The target is an HTH merR-type domain-containing protein from Mycobacteriales.

Target sequence: MTIDVLPRSRRGVYGIAVTSELTGIGPQTLRLYERRGLLTPARTSGGTRRYSDDDLSRLARIAQLMDDGVNVAGIQRILALESENAELASRLEVRGDTPAQ

Starting nanobody, numbered sequentially along the chain: QVQLQESGGGLVQAGGSLRLSCAASGSIYRVSIMGWYRQAPGKQRELLASIISPRNINYADSVKDRFTISRDNAKNTVYLQINSLKPEDTAVYYCNSLVTDRTGRSGDYWGQGTQVTVSS

A model of the two together, with the target as the first chain:
Amino acid sequence: MTIDVLPRSRRGVYGIAVTSELTGIGPQTLRLYERRGLLTPARTSGGTRRYSDDDLSRLARIAQLMDDGVNVAGIQRILALESENAELASRLEVRGDTPAQ
Amino acid sequence: QVQLQESGGGLVQAGGSLRLSCAASGSIYRVSIMGWYRQAPGKQRELLASIISPRNINYADSVKDRFTISRDNAKNTVYLQINSLKPEDTAVYYCNSLVTDRTGRSGDYWGQGTQVTVSS
Repeated sequence: MTIDVLPRSRRGVYGIAVTSELTGIGPQTLRLYERRGLLTPARTSGGTRRYSDDDLSRLARIAQLMDDGVNVAGIQRILALESENAELASRLEVRGDTPAQ
Repeated sequence: QVQLQESGGGLVQAGGSLRLSCAASGSIYRVSIMGWYRQAPGKQRELLASIISPRNINYADSVKDRFTISRDNAKNTVYLQINSLKPEDTAVYYCNSLVTDRTGRSGDYWGQGTQVTVSS
């Protein structure tokens, strides 16, 4: 029997305190971002938040955009577009296609 | 595959300065968080500084008066200026980065380390 596991980048490994230290974003602000739908961290069976490397990357990007003066609605749109762009780029790299001339 | 490479270490006299560099290369979409750690013999590795942006920088209290972190996003490179060096700063200095690769997966990457030795 094979046990399915999440990719390492999506595994919830960081607690809220460690995530706050690594990102410089306070715990109350982390909860606010979750409430606003900017990220959805995993939860333990006991309900404790666990952040992944992908979550930390997303939080770092949110922090940069906030510093640039982008509001929450704009941040959500930018993150969605960046995710779509990364997905398209991944498809090109996996295919290994040679451009037609 | 993402690789981090430190440079700029070496032997320096107490009171001197060094500038450490760390370049990220490989399948990179974005470098999110860059940082510096050090580990002296027999001691635990300690975080010295991390940077997301010029407005989002964190320093350990022990070094905040003497060390300055910066990054060049065009080169995916982080720098650590280390001033007023003391013999107790002797350690291996490690670069660390949270990197999103071109498949869209984020991971925590480490360099091989660069030795800084401060003579009295």

All structures and effects on binding described here come from computation, not from experiment.

The first round makes p.Arg30Tyr in the binder's CDR1, where the arginine forms a salt bridge with target Glu82 and lies against the like-charged Arg61. The variant underperforms the starting design in silico. Tyrosine keeps the Arg61 contact and hydrogen bonds to target Ser57, but the salt bridge goes, as does a backbone hydrogen bond from binder Ile52 to target Gln64. These losses probably outweigh the relief from charge repulsion.

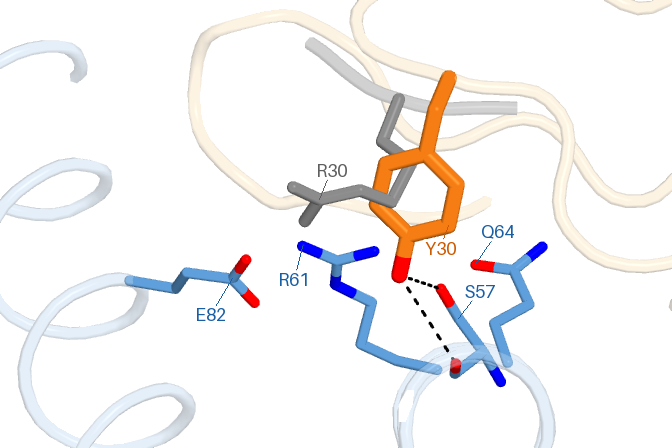
p.Arg30Tyr near Ser57, Arg61 and Glu82, with the old side chain gray, the new one orange and target residues blue. Only one of the repeated predictions is pictured each time, with dashes for its possible hydrogen bonds; the text counts only contacts that most of the models share.

Next, p.Ile33Val shortens a CDR1 side chain that rests on target Ala60. This design also underperforms. Valine only grazes target Leu22 and Ala60, suggesting that isoleucine's extra carbon helps it reach this nonpolar patch.

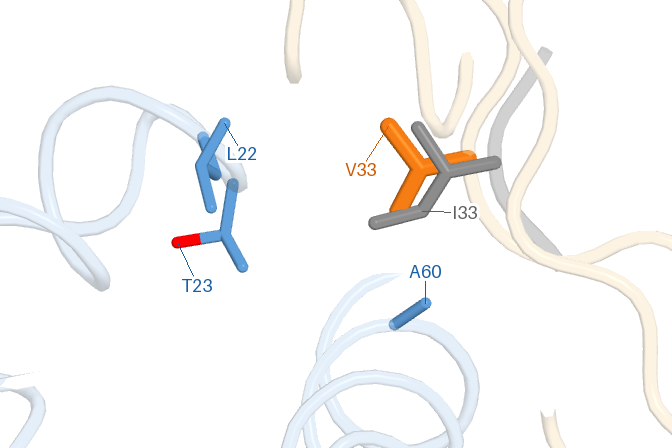
p.Ile33Val with target Leu22, Thr23 and Ala60.

The substitution p.Ser32Asn alters a CDR1 residue that sits against target Ser57 and hydrogen bonds to it. It outperforms the starting design in silico and becomes the incumbent. Asparagine keeps the same contacts, while binder Ile52 loses its backbone bond to target Gln64, so the contacts do not explain the gain.

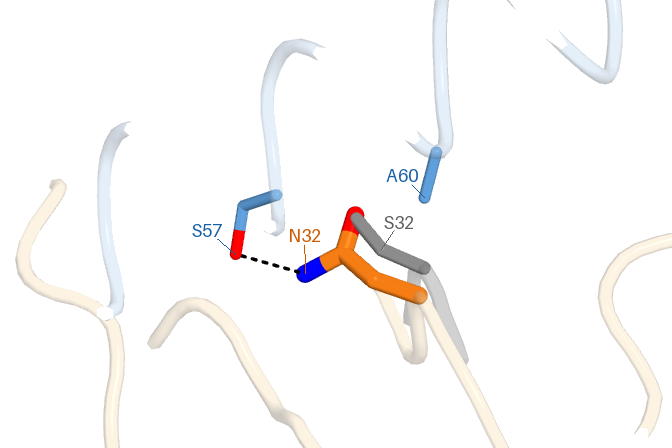
p.Ser32Asn with target Ser57 and Ala60.

In p.Arg30Phe + p.Ile33Leu + p.Ser53Glu, the outgoing residues touch target Arg61, rest on Ala60 and hydrogen bond to Asp67, respectively. The combination underperforms by a wide margin, and its placement on the target cannot be modelled reliably. A glutamate in CDR2 could repel Asp67, but no single substitution can be blamed.

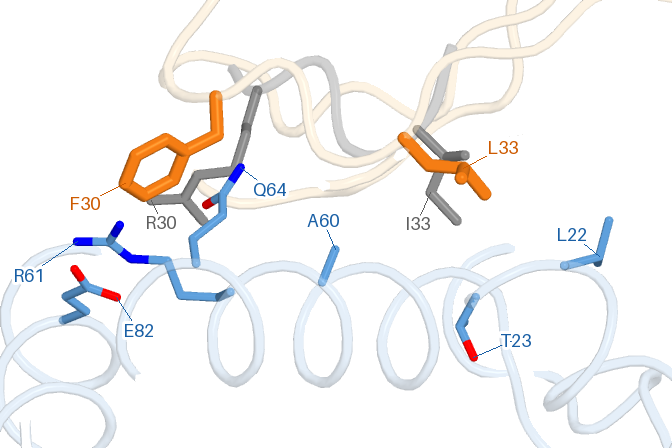
p.Arg30Phe and p.Ile33Leu with target Leu22, Ala60, Arg61 and Glu82.

The following round tries p.Ile52Asn + p.Arg105Tyr + p.Ser106Asp. In CDR2, Ile52 nestles among target Thr23, Ala60, Ala63 and Gln64. In CDR3, Arg105 lies along target Pro7 and Ser9, near Arg10, while Ser106 touches Asp53 and hydrogen bonds to Asp54 and Ser57. The result greatly underperforms the incumbent, with no dependable binding mode. Losing a hydrophobic anchor and placing a carboxylate beside two aspartates are both plausible causes.

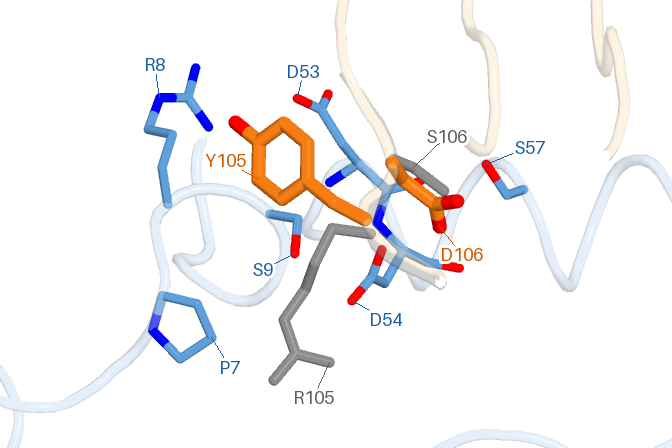
p.Ser106Asp and p.Arg105Tyr, laid onto the earlier design's pose, with target Pro7, Ser9, Asp53 and Asp54.

With p.Ser53Thr, a methyl group joins the CDR2 serine that hydrogen bonds to target Asp67. The variant outperforms in silico and is carried forward. Threonine trades that bond for packing against Gln64 and Asp67. Binder Asn32 also reaches target Ala60, and binder Ser50 gains hydrogen bonds to the backbone of target Glu21 and Leu22, so the benefit may come from a closer overall fit.

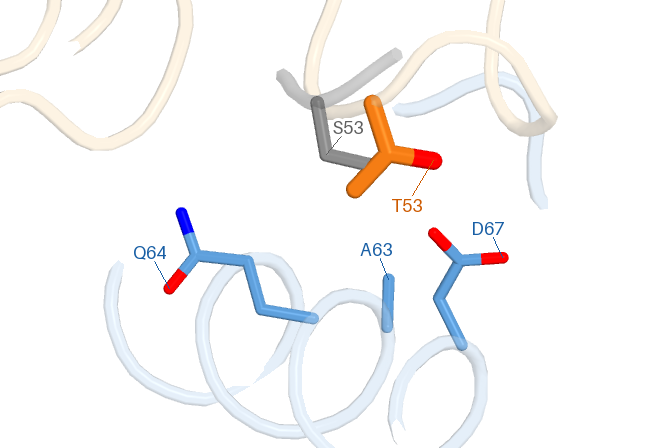
p.Ser53Thr with target Ala63, Gln64 and Asp67.

At the same position, p.Thr53Asp replaces the threonine lying against target Gln64 and Asp67. It underperforms the incumbent. Aspartate hydrogen bonds to Gln64 but brings its negative charge close to Asp67, and binder Asn32 and Ile52 lose contact with target Ala60 and Ala63, respectively. Repulsion and looser packing seem to outweigh the polar contacts gained nearby.

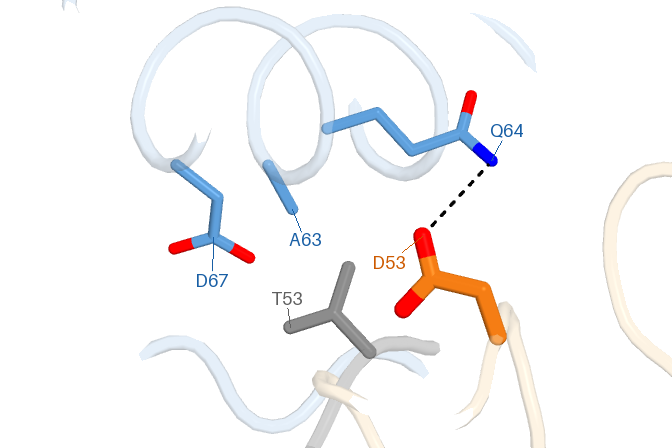
p.Thr53Asp with target Ala63, Gln64 and Asp67.

In CDR3, p.Asp108Asn neutralizes a residue that only brushes target Asp53. This design outperforms in silico and takes over as incumbent. Asparagine hydrogen bonds to target Tyr14 and Asp53. The likely reason is that an amide can donate a hydrogen bond to a carboxylate, which a similarly shaped aspartate would repel.

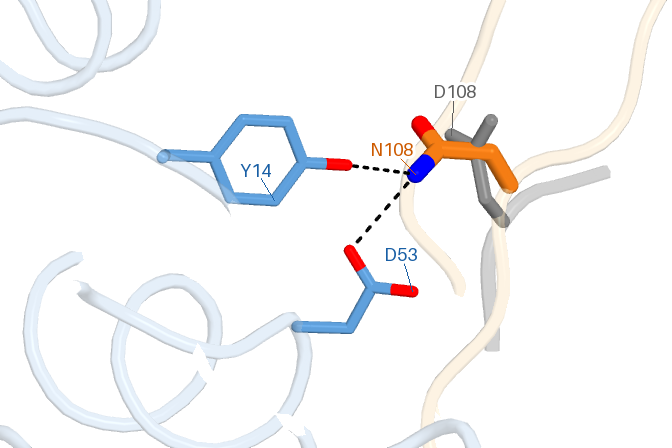
p.Asp108Asn with target Tyr14 and Asp53.

Then comes p.Val31Ile + p.Asn32His + p.Asn58Leu. Binder Val31 skims target Gln64, Asn32 bonds to Ser57 and touches Ala60, and Asn58 in CDR2 hydrogen bonds to the Glu21 backbone. Together the substitutions underperform severely. Ile31 finds no stable partner, His32 bonds to the Ser57 backbone, and Leu58 touches Glu21 without bonding to it. Binder Ser50 loses its bonds to the target backbone too. The loss of this polar network may explain the drop, though the substitutions are not separated.

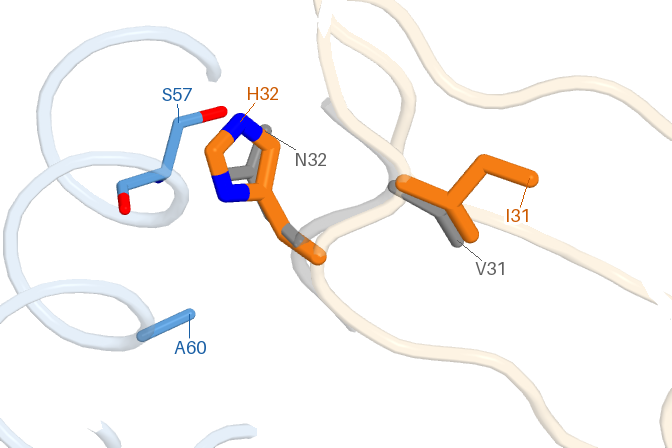
p.Asn32His and p.Val31Ile with target Ser57 and Ala60.

The substitution p.Ile33Ser concerns a residue now in light contact with target Leu22, Thr23, Leu56 and Ala60. In silico, the variant heavily underperforms. Serine makes no lasting contact, binder Asn32 leaves target Ala60, and the bonds from Ser50 to the target backbone disappear. Isoleucine apparently fills space that supports its neighbours.

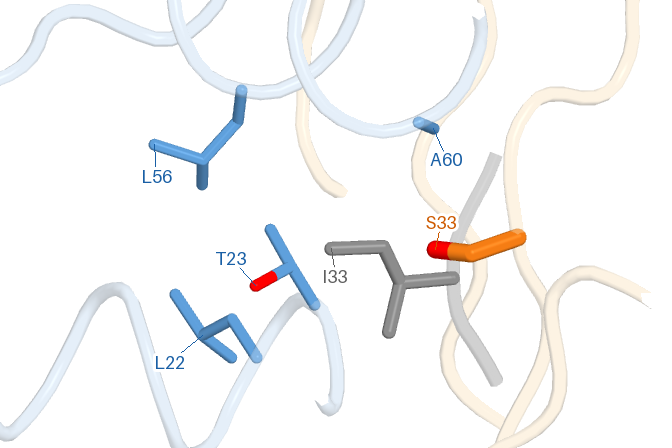
p.Ile33Ser with target Leu22, Thr23, Leu56 and Ala60.

Back in CDR3, p.Gly107Ala adds a methyl where glycine grazes target Asp53. The design performs about level with the incumbent and is not kept. Alanine makes the same faint contact, so the methyl seems to contribute little.

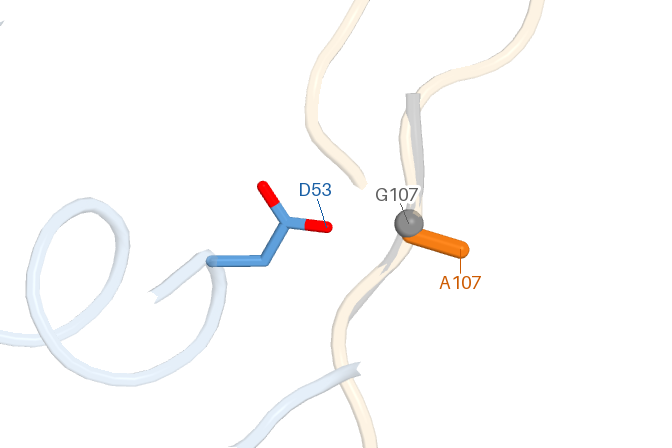
p.Gly107Ala with target Asp53.

Another round, p.Ile33His, revisits the isoleucine loosely touching target Leu22, Thr23, Leu56 and Ala60. It underperforms the incumbent by a large margin. Histidine still brushes Leu22, Leu56 and Ala60, so contacts alone say little. Taken with valine and serine, it suggests that the pocket prefers both the size and the nonpolar character of isoleucine.

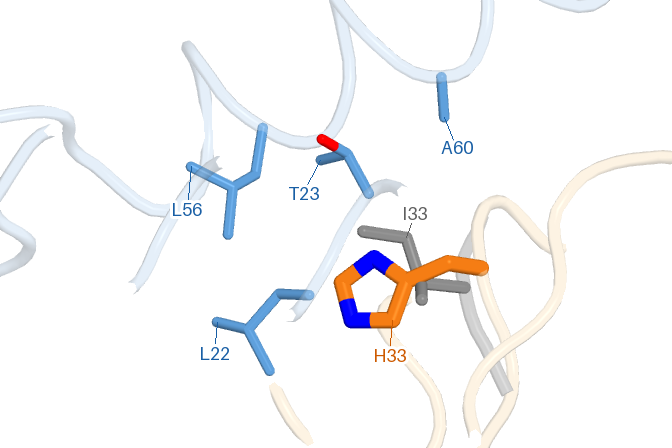
p.Ile33His with target Leu22, Thr23, Leu56 and Ala60.

With p.Gly107Lys, a positive charge replaces the glycine at the edge of target Asp53. Performance in silico is essentially unchanged, and the incumbent stays. Lysine forms no persistent contact, perhaps because it points toward solvent. A nearby opposite charge does not guarantee a salt bridge.

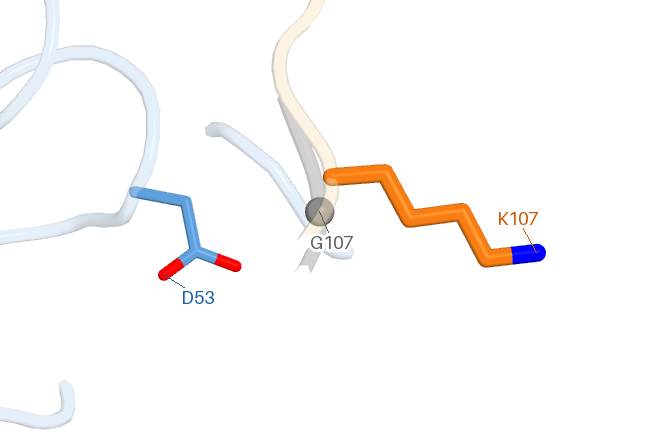
p.Gly107Lys with target Asp53.

The CDR3 combination p.Thr100Glu + p.Thr103Val + p.Gly107Ala changes residues with little hold on the target: Thr100 skims Ser57, Thr103 has no regular partner and Gly107 brushes Asp53. It outperforms the incumbent, and all three substitutions are carried forward. Val103 settles against target Ala89 and Ser90, while Glu100 and Ala107 remain peripheral and binder Ser106 loses some of its contact with target Asp54. The new nonpolar packing is a plausible contributor, but only Ala107 has been tested alone, with no clear effect.

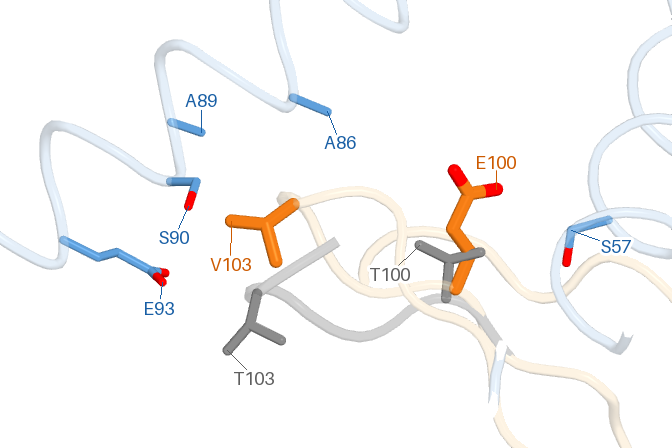
p.Thr103Val and p.Thr100Glu, with the old binder laid onto the new pose, near target Ser57, Ala89 and Ser90.

In p.Thr53Ser + p.Val103Gly + p.Asn108Asp, the outgoing threonine lies against target Gln64 and Asp67, the valine against Ala89 and Ser90, and the asparagine bonds to Tyr14 and Asp53. This set underperforms in silico. Ser53 regains its hydrogen bond to target Asp67, but binder Arg55 loses its salt bridge there. Gly103 makes only slight contact, and Asp108 puts like charge beside target Asp53. The result agrees with the earlier rounds at binder positions 53 and 108, without isolating the role of valine.

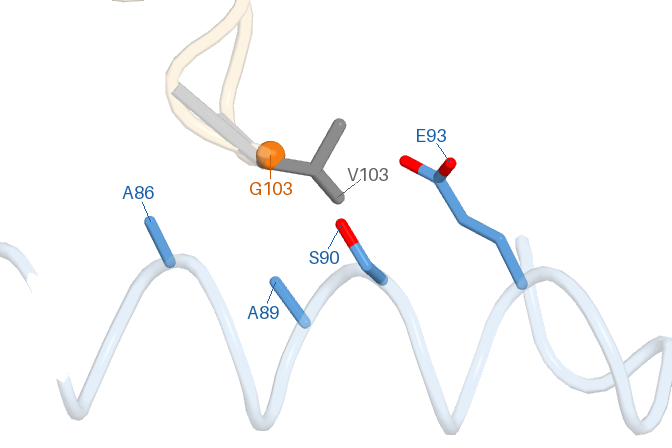
p.Val103Gly with target Ala86, Ala89, Ser90 and Glu93.

The substitution p.Asn108Leu swaps the amide that bonds to target Tyr14 and Asp53 for a hydrocarbon of similar size. The variant underperforms the incumbent. Leucine merely grazes both residues, binder Ile33 shifts its packing, and Ser50 loses its bonds to the target backbone. Removing the charge at position 108 therefore seems insufficient without the hydrogen bonds.

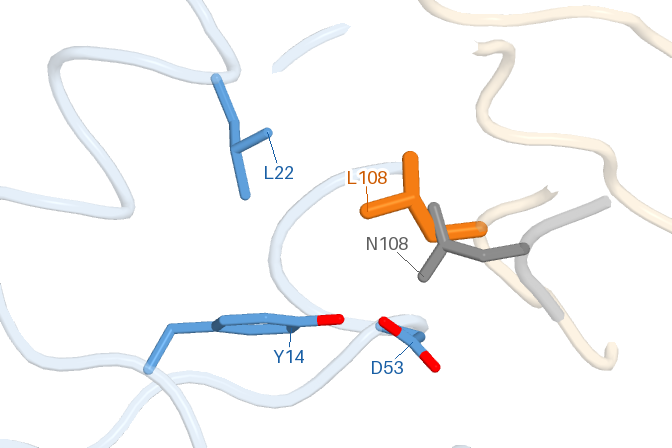
p.Asn108Leu with target Tyr14, Leu22 and Asp53.

The best design overall carries p.Ser32Asn + p.Ser53Thr + p.Thr100Glu + p.Thr103Val + p.Gly107Ala + p.Asp108Asn. It far outperforms the starting nanobody in silico, and its interface is predicted with confidence.

Final sequence: QVQLQESGGGLVQAGGSLRLSCAASGSIYRVNIMGWYRQAPGKQRELLASIITPRNINYADSVKDRFTISRDNAKNTVYLQINSLKPEDTAVYYCNSLVEDRVGRSANYWGQGTQVTVSS

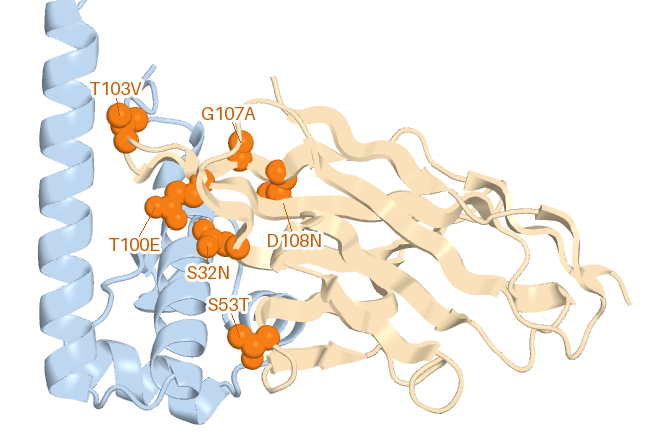
The final complex, with the target pale blue, the binder pale orange and side chains that differ from the start as orange spheres.

The predictions favor a binder that covers the target's patch of Leu22, Thr23, Leu56, Ala60 and Ala63 with aliphatic side chains. Isoleucine is preferred at binder position 33, and Ile52 and Leu98 supply further packing. Around that core, they favor neutral polar residues: Asn32 and Ser106 at target Ser57, Ser50 and Asn58 at the backbone of the Glu21 and Leu22 stretch, Thr53 at Gln64 and Asp67, and Asn108 at Tyr14 and Asp53. Binder Arg30, Arg55 and Arg102 form modelled salt bridges with target Glu82, Asp67 and Glu93, respectively. Val103 may add nonpolar contact at target Ala89 and Ser90, while position 107 tolerates glycine, alanine or lysine. The predictions disfavor acidic side chains facing target Asp53 or Asp67, smaller or polar replacements for Ile33, and substitutions that give up the Arg30 salt bridge or the Asn108 hydrogen bonds.